# Fitting a Helical Minibinder to a Multi-Ubiquitin Domain-Containing Protein

A site built from strands and loops asks a binder to solve several chemical problems at once. Our target, a bacterial multi-ubiquitin domain-containing protein, presents nonpolar side chains next to charged residues and exposed backbone. Covering nonpolar surface is generally favorable, but a polar group that loses its water needs a new partner.

The target sequence: MAKDDNNGHRGGNPGQGGNPGQGGGGGSDHTVTIIVEGTAHEWTKKEITYDEVVTLEVSDYAQHPEITYSVTYKKGQGNKPEGDLAKGESVKVKDGMIFNVSETGQS

The starting 73-residue minibinder: QSLSIAELYKIFLRMLAKRGGSVSPEELKIFEDFLSTMAKLNGGRPFDMSEEDAEEIFEQLFRKYRRKLRRQQ

Predicted starting complex, target first:
């Protein structure tokens, strides 16, 4: 799959400014836009984990392991386009997928 | 379904107006920042979303705005 020497839109990822790929990497370069609590992010992997979603919204999430979040999504792939994403789980990403993240009230 | 940046902005303004009163610059900035980011990521093309998706995103942004107001108190 030859794609896309145009790679300037990688907000939120560790950037290699402007270095185009070698061409035709197979399906490993799936760049989509997902929305997490009203913030748009580029995502290049086929799936996203609970920890990854929360980290996009809460940048210091790893420093506060005692805090639990509720993660839900809409516009997901397949025949279950909406659902909950539990800690330890992942979900396949789709362009325009929308995540909600809220801190639970429990300790 | 697709929405241009102008169409998406109009949906956001309509939903803000339904809440009554005038729309403050602070409220608008939250929505404008989202649109700017989407336009940058999407290369200026129409967004692959429905009006229903836009309404969901509005609710997320409005909730973010409300949290920002509480922090300022």
């Amino acid at each position: 799959m030859a794609k896309d020497d145009n790679n300037g839109h990688r907000g939120g990822n560790p950037g290699q400014g402007g270095n185009p790929g070698q061409g035709g990497g197979g399906g490993s370069d799936h760049t989509v836009t997902i929305i997490v609590e009203g913030t748009a992010h580029e995502w290049t992997k086929k799936e996203i984990t609970y920890d990854e979603v929360v980290t996009l919204e809460v940048s210091d999430y790893a420093q506060h392991p005692e805090i639990t979040y509720s993660v839900t999504y809409k516009k997901g792939q397949g025949n279950k386009p909406e659902g909950d994403l539990a800690k330890g789980e992942s979900v396949k990403v789709k362009d325009g997928m929308i995540f909600n993240v809220s801190e639970t009230g429990q300790s | 379904q697709s929405l241009s940046i102008a169409e998406l902005y109009k949906i956001f303004l309509r939903m803000l107006a339904k809440r009554g009163g005038s729309v403050s610059p602070e409220e608008l900035k939250i929505f404008e920042d989202f649109l700017s980011t989407m336009a940058k990521l999407n290369g200026g093309r129409p967004f692959d979303m429905s009006e229903e998706d836009a309404e969901e995103i509005f609710e997320q942004l409005f909730r973010k705005y409300r949290r920002k107001l509480r922090r300022q108190q």

None of these binders has been made or assayed, so every structure and outcome is a computed prediction.

In the starting model, binder helix 2 rests on target I35, G38 and A40 through E42. Helix 3 covers target I35 and I98 and makes polar contacts with E37, K75, N100 and their neighbors. Each mutant is compared with the parent sequence, meaning the best design so far.

## T37W

Binder T37, in helix 2, lies against target A40. Replacing it with tryptophan is predicted to diminish binding.

W37 still reaches only A40, and binder D48 loses its backbone hydrogen bond to target K75. The large ring may disturb the fit without finding a new partner, and threonine stays.

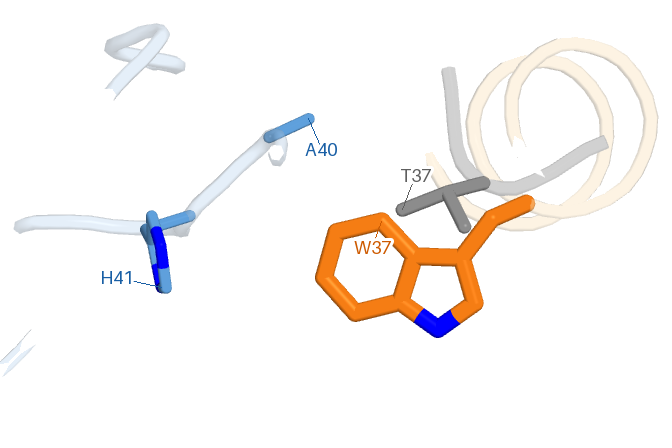
T37W near target A40 and H41, with the old side chain in gray, the new one in orange and target residues in blue. Each close-up shows one of several predicted models, with close polar atoms joined by dashes; the text follows the consensus of the predictions, so the two can differ.

## E59M

Binder E59 sits in helix 3 without a lasting target contact. Methionine here is predicted to be harmless, though no improvement.

M59 also stays clear of the target, which may explain the tolerance, although binder E56 slips off target I98. The mutation is not kept.

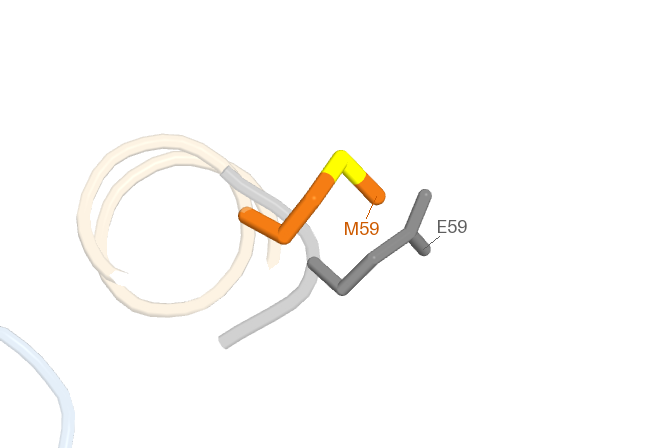
E59M, with no target residue close enough to draw.

## L41F

In helix 2, binder L41 rests on target A40, H41 and E42. The change to phenylalanine is predicted to boost binding.

F41 keeps those partners and adds target T33, while binder M38 now meets target I35. A broad, flat ring probably covers this strand surface more fully than leucine does. L41F joins the parent sequence.

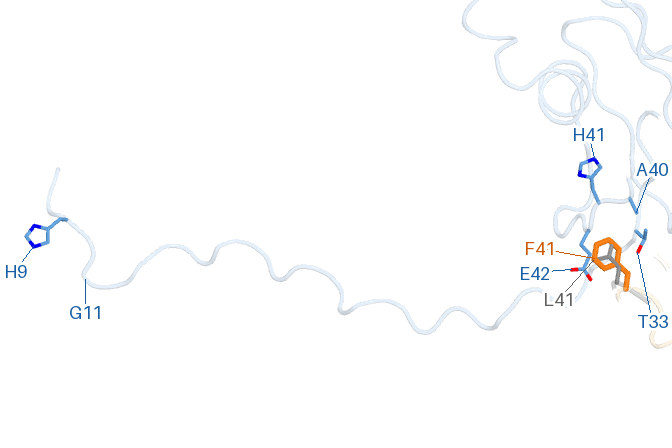
L41F with nearby target residues, including T33, A40, H41 and E42.

## K68L

Leucine replaces binder K68, a helix 3 residue with no regular partner on the target. Predicted binding is essentially unchanged.

L68 finds no partner either, so its nonpolar surface seems to go unused. Binder Q60 gains a hydrogen bond to the backbone of target E37, without evident benefit. The parent sequence keeps lysine.

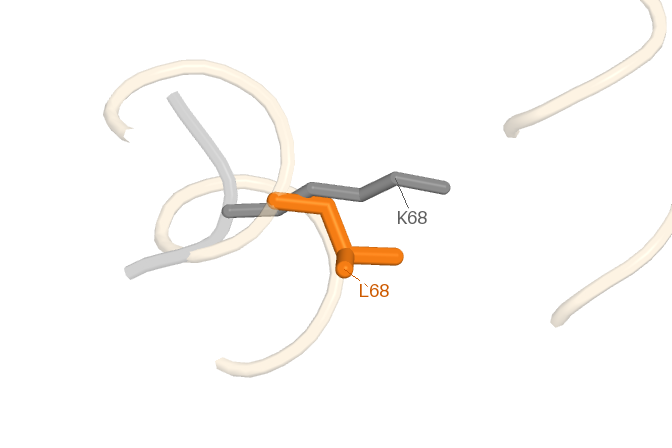
K68L, with no target residue in drawing range.

## M49D

Binder M49, in a loop, only grazes target K75. An aspartate at this position is predicted to be harmful.

Despite the opposite charges, D49 forms no salt bridge with K75. The binder shifts: F34 leaves target I35 and G38, and M38 leaves target T33, while new contacts arise, such as binder F41 with target G96. Methionine may help the loop hold the helices in place, and it is retained.

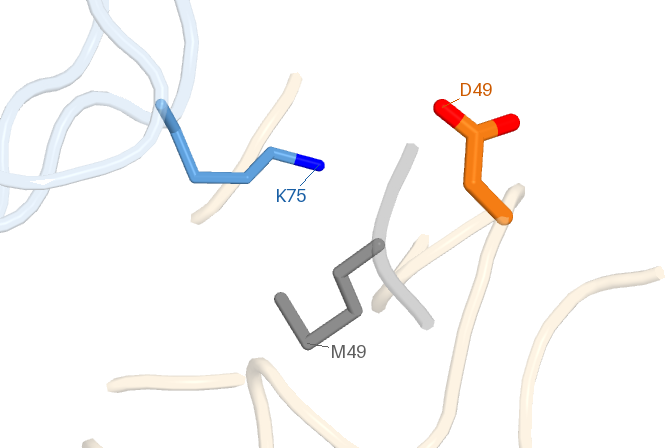
M49D beside target K75.

## R66E

This mutation reverses the charge of binder R66, which lies in helix 3 and has no stable hold on the target. It is predicted to diminish binding sharply.

E66 does not engage the target, yet the binder moves. Its K64 gains a salt bridge to target E57, but F34 loses target G38, and M38 loses target T33 and I35. Altered charge balance within the binder is a possible cause, though local contacts offer no explanation. Arginine stays.

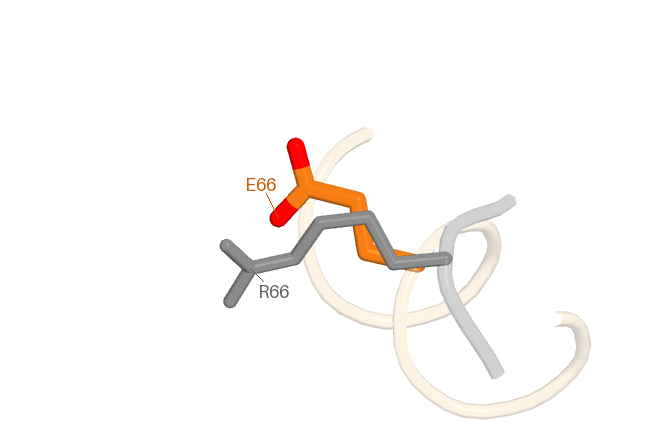
R66E, with no target residue near enough to show.

## S22K

Binder S22 is a loop residue with no persistent target contact. The lysine mutant is predicted to bind about as well as the parent sequence.

The interface is unchanged, presumably because the added charge lies outside it. S22K is not carried forward.

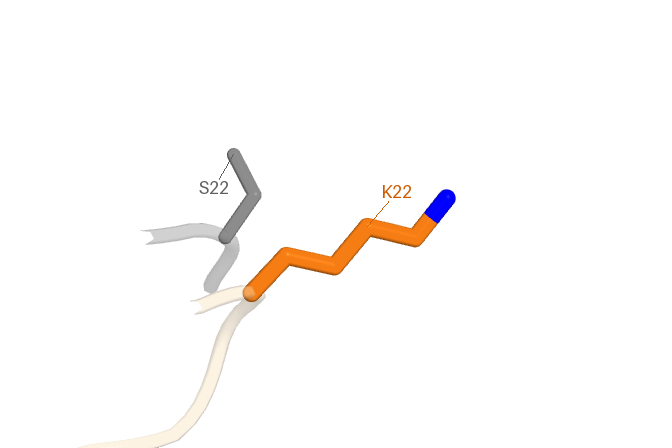
S22K, with no target residue nearby to draw.

## L61Q

Binder L61, in helix 3, sits against target G38. Swapping it for polar glutamine is predicted to be harmless, with no net gain.

Q61 still covers G38 and also hydrogen-bonds to its backbone. In helix 2, binder F34 and T37 gain target A40, but F34 loses G38, and M38 loses target T33 and I35. These gains and losses may cancel, and leucine remains.

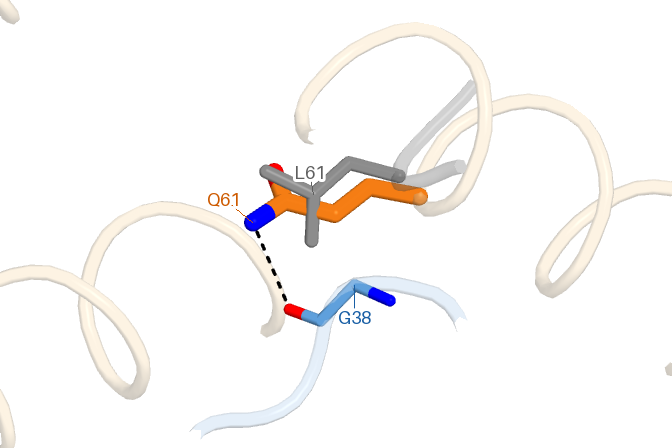
L61Q beside target G38.

## I57Y

From helix 3, binder I57 spans the nonpolar side chains of target I35 and I98. Tyrosine in its place is predicted to be very harmful.

The model yields no reliable arrangement of the complex, so new contacts cannot be assigned. A long ring with a polar tip probably cannot fit where compact isoleucine does. The mutant is dropped.

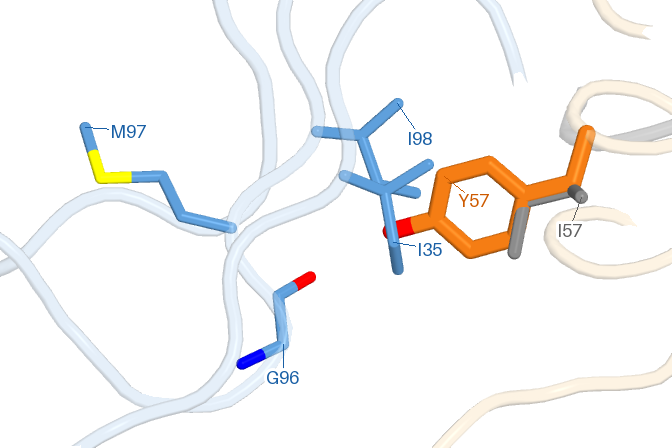
I57Y laid onto the parent sequence's pose, with target I35, G96, M97 and I98.

## D53Y

Binder D53, in helix 3, touches target K75 and I98 and forms a salt bridge with K75. Substituting tyrosine is predicted to diminish binding.

Y53 contacts target G76, Q77, G96 and I98 and hydrogen-bonds to the G96 backbone. However, the salt bridge is gone, and the binder shifts so that F34 leaves target I35 and G38. The new contacts apparently do not repay those losses, so aspartate stays.

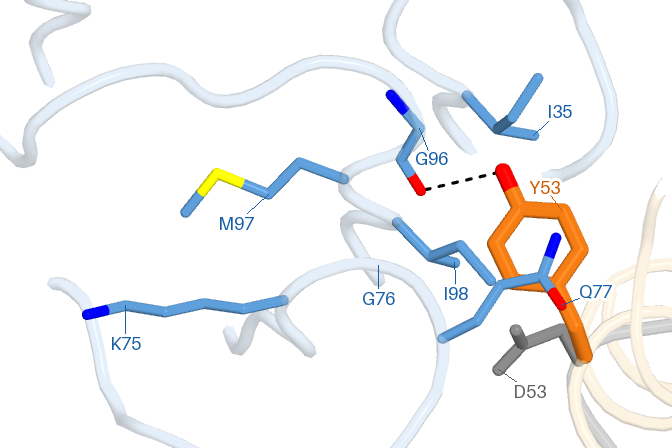
D53Y among target residues including K75, G76, Q77, G96 and I98.

## Q60Y

Binder Q60, in helix 3, nestles against target E37 and G38, hydrogen-bonding to N100 and to the backbones of G38 and F99. Mutation to tyrosine is predicted to be severely harmful.

The mutant cannot be placed on the target with confidence. Glutamine's amide can donate and accept hydrogen bonds in a small space, a geometry that tyrosine is unlikely to reproduce. Q60 is retained.

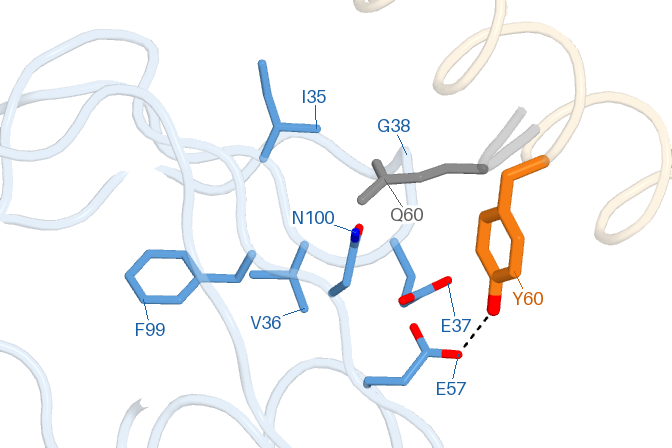
Q60Y with target residues including E37, G38, F99 and N100.

## L61Y

Here tyrosine replaces binder L61, the residue lying over target G38. The mutation is predicted to diminish binding greatly.

Y61 still touches G38, and binder K64 gains contacts with target E37 and E57. But binder F34 loses target I35 and G38, and M38 loses target T33. The ring may crowd helix 2 out of position, and it is not adopted.

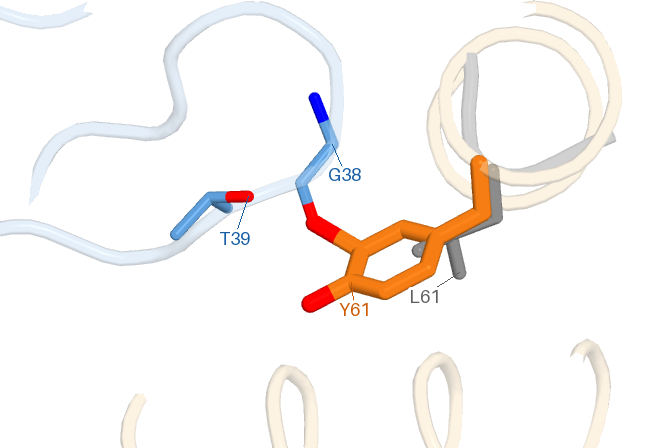
L61Y near target G38 and T39.

## Q1N

Binder Q1, at the amino terminus, has no settled contact with the target. Shortening it to asparagine is predicted to be neutral.

No contacts change, as seems reasonable for a conservative swap at a chain end. The parent sequence stands.

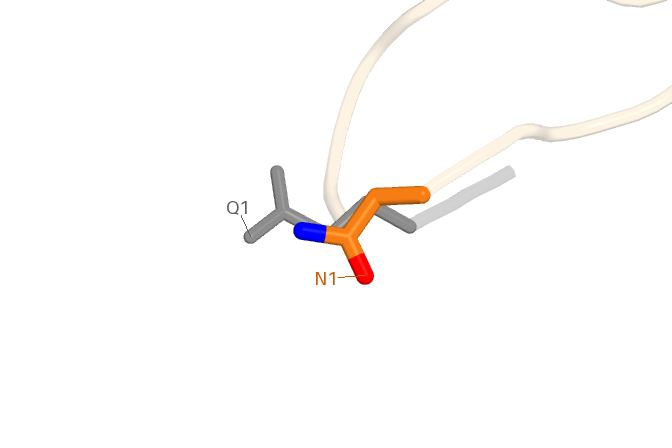
Q1N, with no target residue close enough to appear.

## L61I

Binder L61, whose partner is target G38, now becomes its isomer isoleucine. This mutation is predicted to be helpful.

I61 keeps the G38 contact. Binder Q60 gains a hydrogen bond to the target E37 backbone, and K64 gains a salt bridge to target E57. Meanwhile, binder E56 stops packing against target K74, and R63 loses its hydrogen bond to target N100.

Branching nearer the backbone may seat helix 3 better. Each gained contact has also appeared in a mutant that did not improve, so neither is a sufficient explanation alone. L61I joins L41F in the parent sequence.

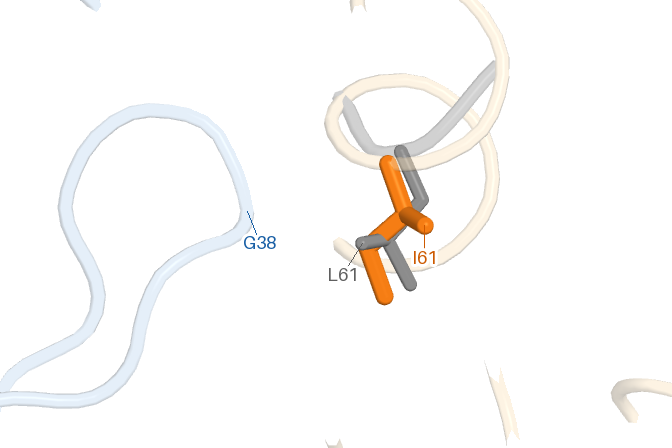
L61I next to target G38.

## Y65Q

Binder Y65, in helix 3, makes no sustained contact with the target. Glutamine here is predicted to be highly harmful.

Q65 also stays off the target. Binder F34 loses target G38, while binder T37, F41 and E56 pick up target A40, T33 and K74, respectively. These changes do not explain so large an effect. The ring may support the binder's own fold, and it is kept.

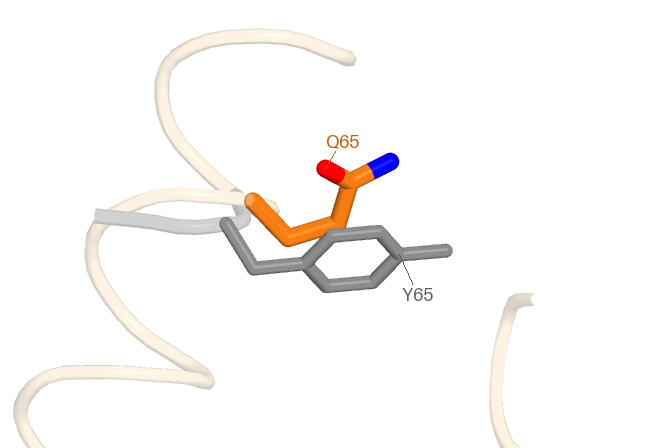
Y65Q, with the old binder laid onto the new pose and no target residue close enough to draw.

## Q60Y in the L41F+L61I background

Binder Q60 now hydrogen-bonds to the backbones of target E37, G38 and F99, as well as to N100. Tyrosine is again predicted to diminish binding drastically.

Once more, no trustworthy complex emerges. Isoleucine next door apparently does nothing to relax the need for the amide, and glutamine stays.

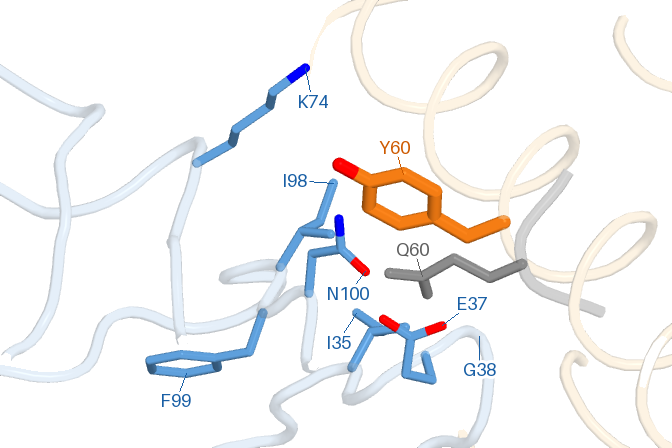
Q60Y with target residues including E37, G38, K74, F99 and N100.

## The resulting design

The best design is L41F+L61I. Its modelled interface is confident, and it is predicted to bind far better than the starting design.

Its sequence: QSLSIAELYKIFLRMLAKRGGSVSPEELKIFEDFLSTMAKFNGGRPFDMSEEDAEEIFEQIFRKYRRKLRRQQ

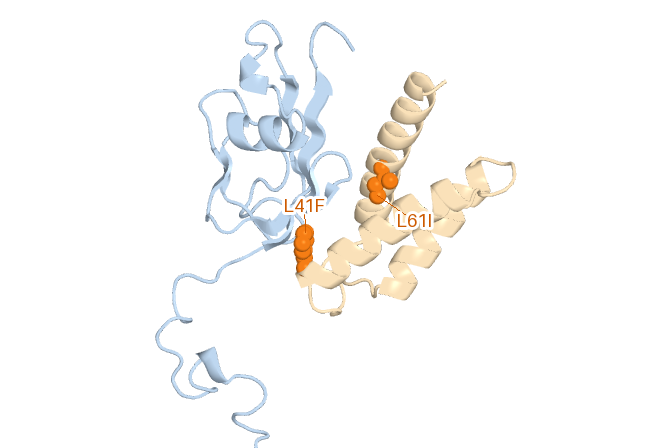
The whole final complex, with the target in pale blue, the binder in pale orange and the side chains that differ from the start as orange spheres.

## What this target wants

The predictions favor a closely fitted nonpolar center. Binder F34, M38 and I57 gather around target I35, with I57 also covering I98. Binder position 41 benefits from an aromatic ring over target A40 through E42. At position 61, over target G38, isoleucine does best, glutamine matches leucine, and tyrosine fares badly.

Around this center, the models favor matched polar groups. Binder Q60 supplies an amide to the target backbone and N100, and binder D48 bonds through its backbone to target K75. The binder's acidic D53 and E56 pair with target K75 and K74, while its basic R63 and K64 pair with target E37 and E57. Of these salt-bridging positions, only 53 is probed by mutation.

The predictions argue against large aromatic residues at binder positions 37, 53, 57, 60 and 61. They also favor keeping binder M49, Y65 and R66, since a residue with little or no target contact can still matter, perhaps by holding the interface in shape.